# Edits to a nanobody against a phage portal protein

The target is a phage portal protein from Lysinibacillus fusiformis, possibly a single domain of it. Every structure and binding outcome here comes from a model, not from measurement.

Target sequence: MEDILTEIQKLVLGVLNAQKLTTIAYGTVISVSPLQVQVDQKLTLKEEQLMLSRAVMDYEVEMSVNSGAKQIYKIHNGLIQGDKVTLIRNHGGRQYLIIDKEVV

Starting nanobody: QVQLQESGGGLVQAGGSLRLSCAASGTFYSINIMGWYRQAPGKEREFVATISDLGTTDYADSVKGRFTISRDNAKNTVYLQMNSLKPEDTAVYYCAVSYSWSDMRNGLARYWGQGTQVTVSS

In silico complex, binder last:
Amino acid sequence: MEDILTEIQKLVLGVLNAQKLTTIAYGTVISVSPLQVQVDQKLTLKEEQLMLSRAVMDYEVEMSVNSGAKQIYKIHNGLIQGDKVTLIRNHGGRQYLIIDKEVV
Amino acid sequence: QVQLQESGGGLVQAGGSLRLSCAASGTFYSINIMGWYRQAPGKEREFVATISDLGTTDYADSVKGRFTISRDNAKNTVYLQMNSLKPEDTAVYYCAVSYSWSDMRNGLARYWGQGTQVTVSS
């Protein structure tokens, strides 16, 4: 029999993997309406599993330039098909937060 | 996730006014882009108005000058004040949320409400 320490280590790793701890994932946007992100050949995340950060949305900011008057600017960071994204999987693996995208 | 509940629909005489409300729940933060669409029987759903979290608005040409969109960020609630109503405004009005300006204009919203009926009689 393998030593008891090795068997305990295997059991602990199995339990940890089954819990789907928080981790970083990477994927590609394959559709935007509905939103779908492919993480690997066997895993495509659907719209209800995805949360978005401001880094991957369109939004407005109020800014001034060179001590000038404040103006509203539109930021066009919304996802498009083909975007490569970084995600955080929550504990349990039911939800993924898209935290950023690569600029193409 | 985000849940949208419309209210304020009903029956009104032509030339009258209604105010629609849509409360968003299921999110801690303000929603970037909220808006209204409508769908008359036998027609495609059409864009009505949109508003950003900073208050920037956009309107369909057919409602400019008659409808006013506004929002209360503390309540995550968007409003549509509809004045000078015409029988052509009769439709189911849908609240919507999007994270893209172009998606919102093109009828591609992330979350939709269940709709509220507005009927304008002659």

Numbering is sequential along each chain rather than by an antibody scheme.

The starting binder sits along the target's Asp58–Glu60 strand. Binder Tyr99 and Trp101 in CDR3 hydrogen-bond through their backbones to target Asp58, while Ser52 and Thr56 in CDR2 hydrogen-bond to target Glu60. Binder Asp53 and Arg110 form salt bridges with target Arg54 and Glu47, respectively. Each mutant is compared with the parent sequence, the best design up to that point.

## Asparagine 32 to phenylalanine, aspartate 53 to asparagine, leucine 108 to lysine

Binder Asn32 (CDR1) hydrogen-bonds to target Arg54 and the Asp58 backbone, binder Asp53 pairs with target Arg54, and binder Leu108 (CDR3) rests on target Ser33. If these edits are made, predicted binding is better, and the mutant becomes the parent sequence.

Phe32 lies against target Arg54, Met57 and Tyr59. Asn53 trades the salt bridge for a hydrogen bond to the target's Glu60 backbone, and Lys108 only grazes target Ser33. Aromatic packing may outweigh the lost polar contacts, but no edit is isolated.

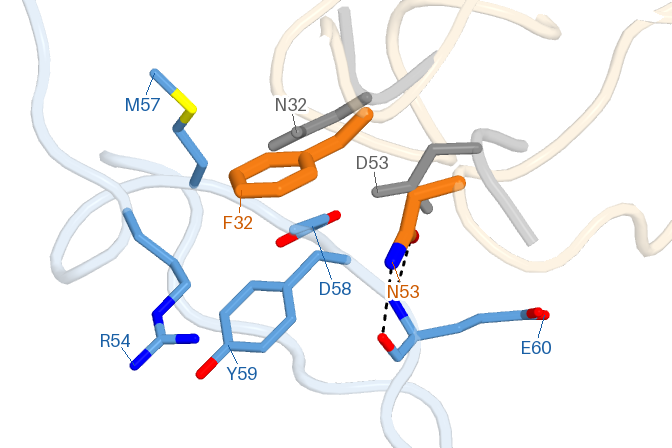
Asparagine 32 to phenylalanine and aspartate 53 to asparagine (old side chains gray, new orange), with target Arg54 and Met57–Glu60 (blue). These views use one predicted model apiece and draw its polar contacts as dashes; some don't hold up in repeat predictions, and the text doesn't count them.

## Serine 30 to glycine, threonine 56 to tryptophan, aspartate 103 to leucine

Binder Thr56 hydrogen-bonds to target Glu60, while Ser30 (CDR1) and Asp103 (CDR3) have no lasting contacts. As far as predicted binding goes, the combination is beneficial, and it is carried forward.

Trp56 lies against target Lys74, Leu103 meets target Val32, and Gly30 stays free. Binder residues 54–56 now hydrogen-bond through their backbones to target Glu60, although binder Ser52 loses its bond there. Binder Tyr29 reaches target Leu97. Added nonpolar contact and a reseated CDR2 plausibly both contribute.

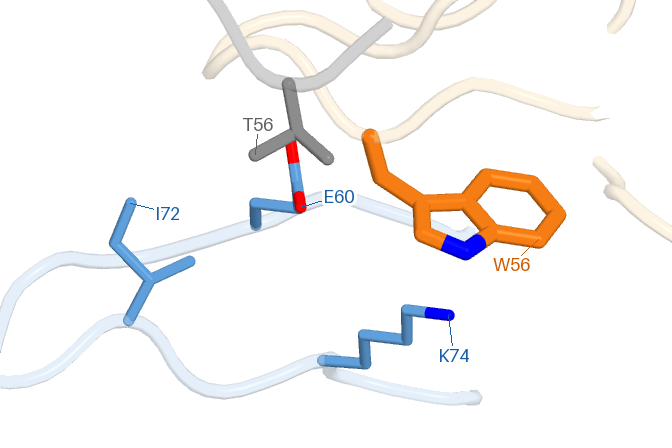
Threonine 56 to tryptophan, with target Glu60, Ile72 and Lys74.

## Phenylalanine 32 to asparagine, tyrosine 99 to asparagine, methionine 104 to phenylalanine

Binder Phe32 covers target Arg54, Met57 and Tyr59, and Met104 (CDR3) has no steady partner. Binder Tyr99 sits among target Leu35, Leu52, Met57 and Leu79 and hydrogen-bonds to the target's Val32 backbone. With these edits, predicted binding weakens sharply, and the parent sequence stays.

Asn99 keeps its backbone bond to target Asp58 but loses Val32, Leu35 and Leu79. Asn32 regains its bond to target Asp58 but leaves Arg54 and Met57, and Phe104 finds no partner. Small polar residues probably cover this largely hydrophobic surface poorly.

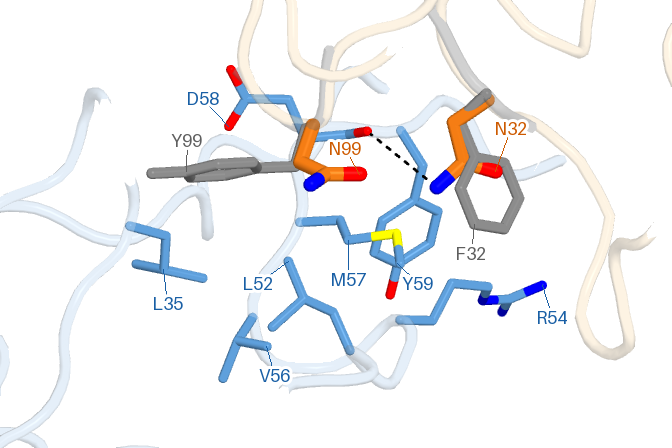
Tyrosine 99 and phenylalanine 32 to asparagine, with target Leu35, Leu52, Arg54 and Val56–Tyr59.

## Tyrosine 29 to threonine

Binder Tyr29 in CDR1 rests on target Leu97. Taken on its own, the edit appears to strongly disfavor predicted binding and is dropped.

Thr29 touches target Met51 instead. Distant contacts shift too: binder Leu54 leaves target Ile72, and binder Trp101 leaves target Ile75. Tyrosine may therefore help set the position of the whole binder.

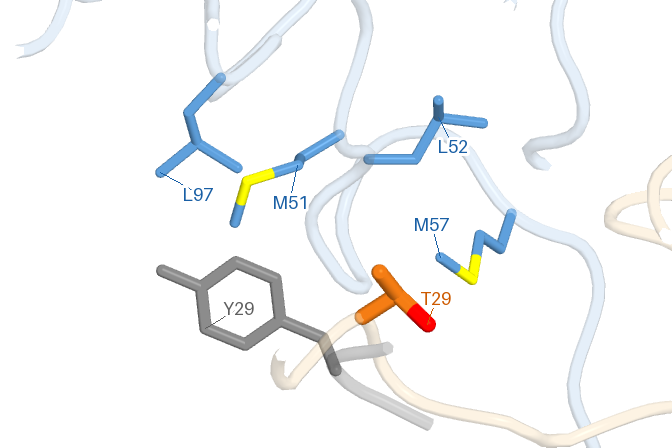
Tyrosine 29 to threonine, with target Met51, Leu52, Met57 and Leu97.

## Glycine 30 to leucine, asparagine 53 to tyrosine, leucine 54 to glutamate

Binder Gly30 is free, Asn53 bonds to the target's Glu60 backbone, and binder Leu54 lies across target Glu60, Val61, Glu62 and Ile72. When these edits enter the parent sequence, predicted binding is greatly weakened, so they are discarded.

No reliable complex emerges. Glutamate at 54 would face the target's glutamates, making repulsion one possible cause.

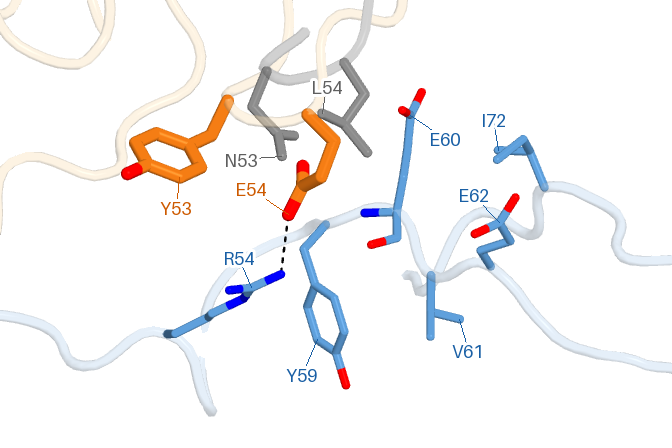
Leucine 54 to glutamate and asparagine 53 to tyrosine, with target Arg54, Tyr59–Glu62 and Ile72.

## Tyrosine 29 to valine, asparagine 53 to valine, leucine 54 to phenylalanine

Binder Tyr29 touches target Leu97, while binder Asn53 and Leu54 hold target Glu60. The prediction is much reduced binding, and the parent sequence stands.

The mutant's placement is uncertain. Valine has no hydrogen-bonding side chain and phenylalanine may crowd the strand, though losing Tyr29 could be enough.

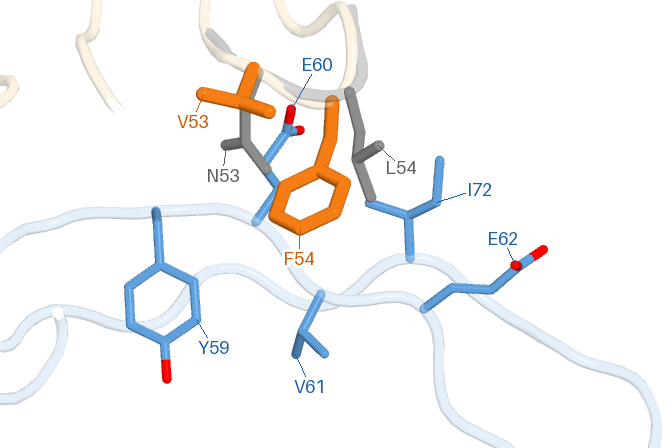
Leucine 54 to phenylalanine and asparagine 53 to valine, laid onto the parent's pose, with target Tyr59–Glu62 and Ile72.

## Asparagine 53 to aspartate, tryptophan 101 to phenylalanine, arginine 110 to alanine

Binder Asn53 contacts target Glu60, and binder Trp101 spans target Asp58, Tyr59 and Lys74–His76. Binder Arg110 (CDR3) pairs with target Glu47 and hydrogen-bonds to the Glu47 and Leu50 backbones. If these edits are made, binding is expected to be far poorer, and they are not kept.

No dependable pose results. A smaller ring, a lost salt bridge and an acid beside target Glu60 could each contribute.

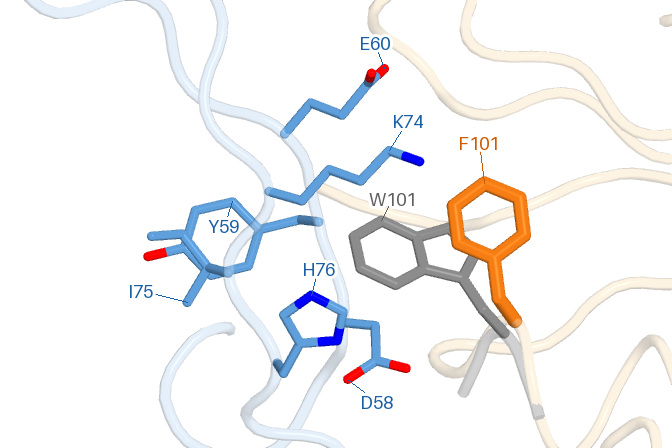
Tryptophan 101 to phenylalanine, laid onto the parent's pose, with target Asp58–Glu60 and Lys74–His76.

## Tyrosine 29 to phenylalanine

The binder's Tyr29 contacts target Leu97. For predicted binding, this edit is highly detrimental, and tyrosine stays.

Removing only the hydroxyl leaves the binding mode unresolved. The hydroxyl seems to matter, but it shows no hydrogen bond to the target, so the contacts do not explain why.

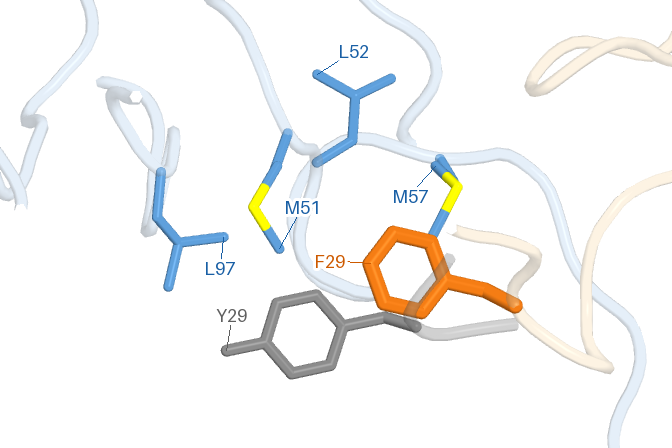
Tyrosine 29 to phenylalanine, with target Met51, Leu52, Met57 and Leu97.

## Arginine 110 to glycine

Binder Arg110 engages target Glu47 and the Leu50 backbone. With glycine here, modelled binding weakens greatly, and the edit is rejected.

The binder cannot be placed with confidence. Arginine's long, charged side chain probably anchors this edge of the interface, and glycine may also loosen the loop.

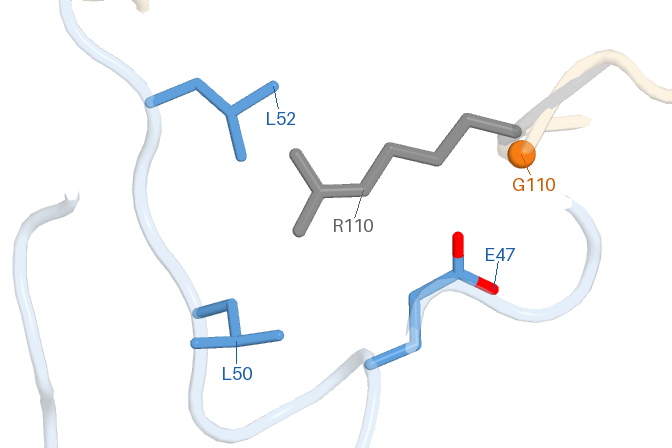
Arginine 110 to glycine, laid onto the parent's pose, with target Glu47, Leu50 and Leu52.

## Leucine 54 to methionine, tryptophan 101 to histidine, arginine 110 to isoleucine

Binder Leu54 touches target Glu60–Glu62 and Ile72, binder Trp101 bridges two target strands, and binder Arg110 holds target Glu47. Together, the edits appear to strongly disfavor predicted binding and are set aside.

There is no trustworthy pose. Histidine offers less surface than tryptophan and isoleucine cannot form a salt bridge, but their effects are not separable here.

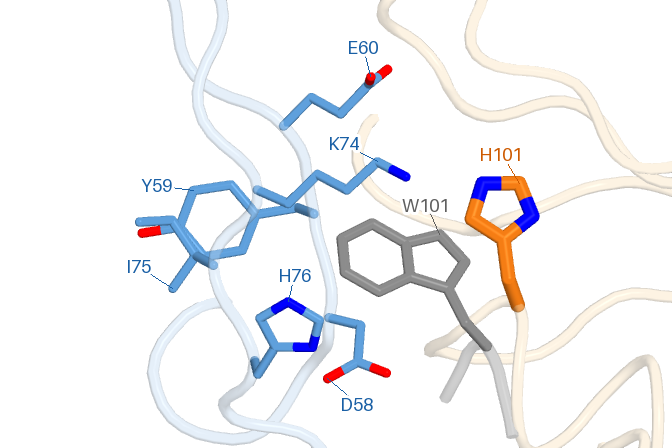
Tryptophan 101 to histidine, laid onto the parent's pose, with target Asp58–Glu60 and Lys74–His76.

## Tyrosine 29 to methionine

Binder Tyr29 lies against target Leu97. When methionine is introduced, predicted binding is severely weakened, and the parent sequence remains.

No clear binding mode appears. As with phenylalanine, hydrophobicity alone seems unable to replace tyrosine.

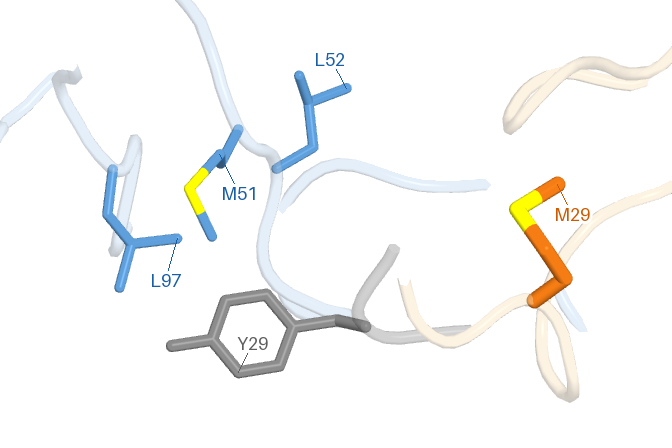
Tyrosine 29 to methionine, laid onto the parent's pose, with target Met51, Leu52 and Leu97.

## Serine 102 to aspartate

Binder Ser102 in CDR3 only brushes target Asp58. The prediction is enhanced binding, and the mutant becomes the parent sequence.

Asp102 is just as peripheral, so its contacts do not account for the gain. An effect on loop shape is possible.

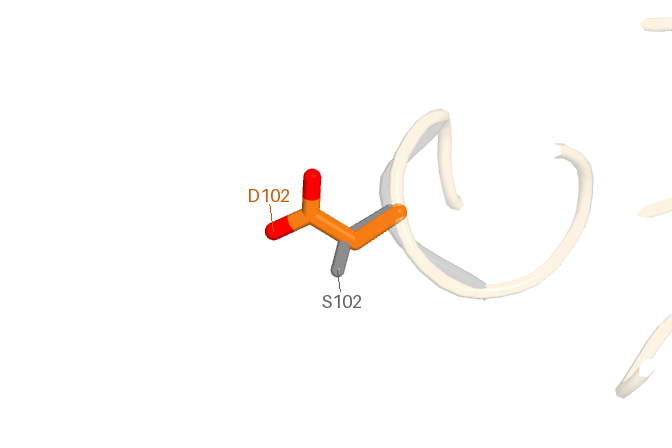
Serine 102 to aspartate, with no target residue close enough to be drawn.

## Phenylalanine 32 to aspartate, leucine 54 to phenylalanine, tyrosine 99 to phenylalanine

Binder Phe32 and Tyr99 both touch target Met57, and binder Leu54 reaches target Val61 and Ile72. If these edits are made, predicted binding is much poorer, and they are dropped.

The modelled complex is unreliable. Aspartate would put charge against target Met57, and Phe99 lacks the hydroxyl that presumably bonds to target Val32.

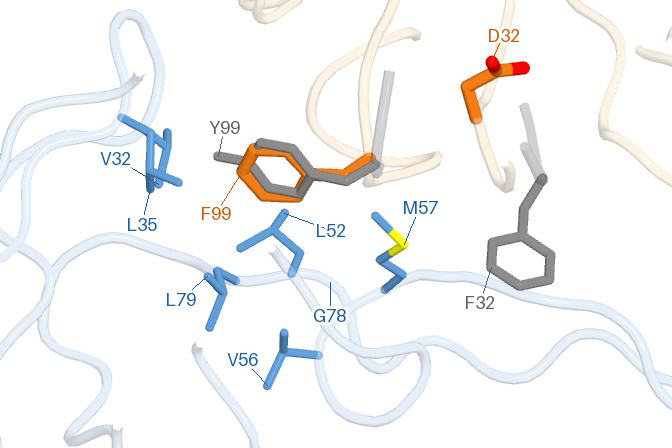
Tyrosine 99 to phenylalanine and phenylalanine 32 to aspartate, with target Val32, Leu35, Leu52, Val56, Met57, Gly78 and Leu79.

## Asparagine 53 to aspartate, tryptophan 101 to phenylalanine, leucine 103 to aspartate

Binder Asn53 contacts target Glu60, Trp101 reaches target Lys74–His76, and Leu103 touches target Val32. For expected binding, the combination is very detrimental, and it is not retained.

No convincing pose forms. The smaller ring may cover too little, and the new acids would face a glutamate and a nonpolar valine.

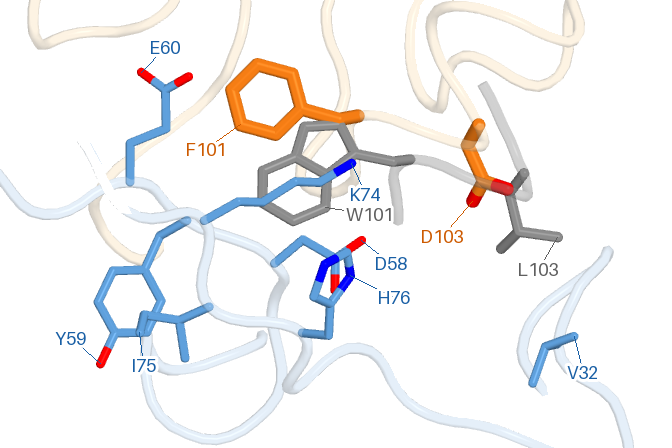
Tryptophan 101 to phenylalanine and leucine 103 to aspartate, with target Val32, Asp58–Glu60 and Lys74–His76.

## Tyrosine 29 to phenylalanine, tryptophan 101 to tyrosine, leucine 103 to aspartate

Binder Tyr29 now touches target Ser53 as well as Leu97. Binder Trp101 spans the target's strands, and Leu103 meets target Val32. With these edits, predicted binding falls steeply, and the parent sequence holds.

The pose is again uncertain. Phe29 alone has already produced such a result, so this says little about the other edits.

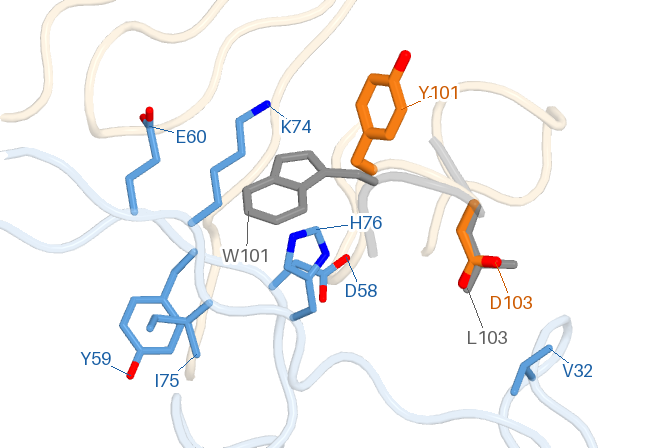
Tryptophan 101 to tyrosine and leucine 103 to aspartate, laid onto the parent's pose, with target Val32, Asp58–Glu60 and Lys74–His76.

## Tryptophan 101 to valine, lysine 108 to leucine, arginine 110 to proline

Binder Trp101 covers target Asp58, Tyr59 and Lys74–His76, Lys108 now rests on target Ser33, and Arg110 pairs with target Glu47. Taken together, the edits appear to disfavor predicted binding heavily and are discarded.

No firm placement is found. Valine is probably too short to bridge the strands, and proline removes the charge while constraining the backbone.

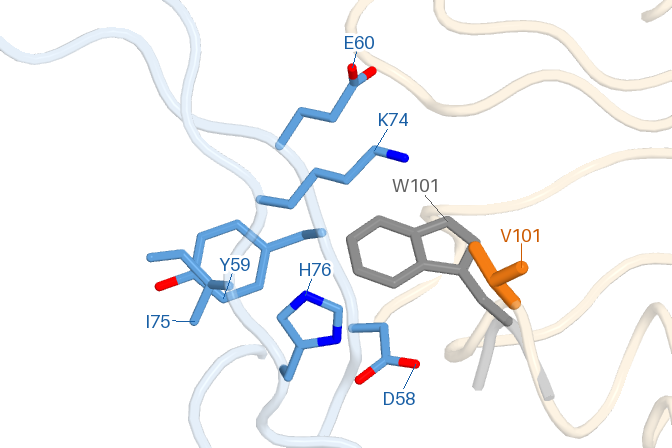
Tryptophan 101 to valine, laid onto the parent's pose, with target Asp58–Glu60 and Lys74–His76.

## Arginine 110 to isoleucine

Binder Arg110 bonds to target Glu47 and Leu50. When isoleucine is introduced, predicted binding is weakened, and arginine stays.

Ile110 makes only glancing contact with target Glu47, and binder Tyr29 shifts from target Ser53 to Met51. The lost salt bridge and hydrogen bonds likely explain the decline. It is milder than with glycine, although the parent sequences differ at 102.

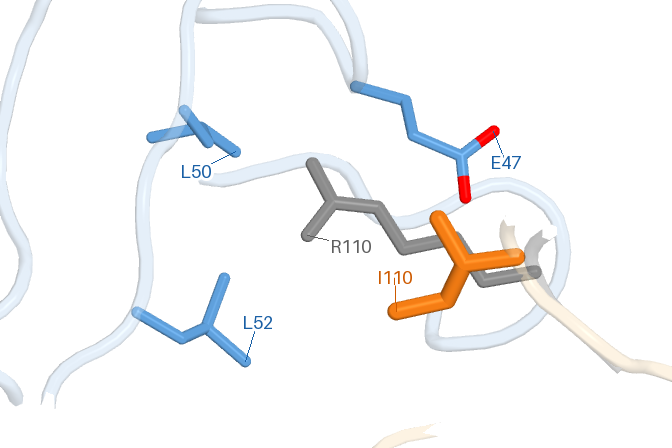
Arginine 110 to isoleucine, with target Glu47, Leu50 and Leu52.

## Leucine 54 to valine, tyrosine 99 to aspartate, arginine 110 to alanine

Binder Leu54 reaches target Ile72, Tyr99 occupies the hydrophobic patch around target Leu52, and Arg110 holds target Glu47. The prediction is greatly reduced binding, and the edits are not adopted.

No credible complex results. All three side chains shrink, and burying aspartate among leucines is likely costly.

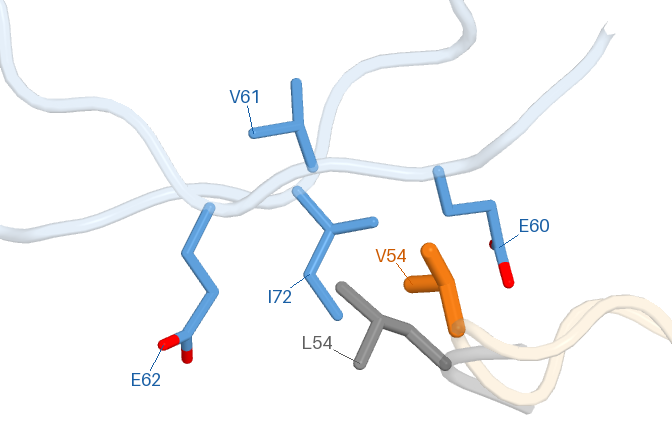
Leucine 54 to valine, laid onto the parent's pose, with target Glu60–Glu62 and Ile72.

## The final design and what the target favors

The best design carries Gly30, Phe32, Asn53, Trp56, Asp102, Leu103 and Lys108. Its modelled interface is confident, and its predicted binding is far better than that of the starting design.

Final sequence: QVQLQESGGGLVQAGGSLRLSCAASGTFYGIFIMGWYRQAPGKEREFVATISNLGWTDYADSVKGRFTISRDNAKNTVYLQMNSLKPEDTAVYYCAVSYSWDLMRNGKARYWGQGTQVTVSS

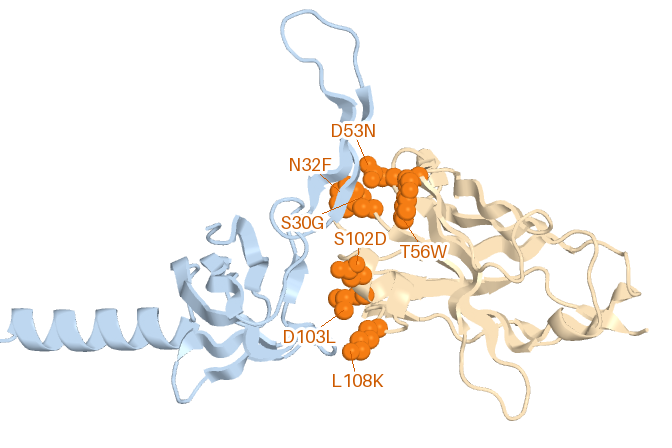
The final complex, with the target pale blue, the binder pale orange and the side chains that differ from the start as orange spheres.

The predictions favor backbone hydrogen bonds from binder CDR2 and CDR3 to target Asp58 and Glu60, flanked by large side chains. Single edits give the firmest guidance: tyrosine at binder position 29 beside target Leu97, arginine at 110 against target Glu47, and aspartate rather than serine at 102.

Grouped edits suggest, less certainly, that the binder needs tyrosine at 99 for the target's hydrophobic patch and tryptophan at 101 across its strands. They also favor phenylalanine at 32 over target Met57, neutral asparagine at 53 and leucine at 54 along target Glu60, tryptophan at 56 against target Lys74, and leucine at 103 on target Val32. The models argue against shrinking the aromatic anchors, replacing Tyr29 even with phenylalanine, removing Arg110, or placing acids against the target's nonpolar surfaces or beside its Glu60.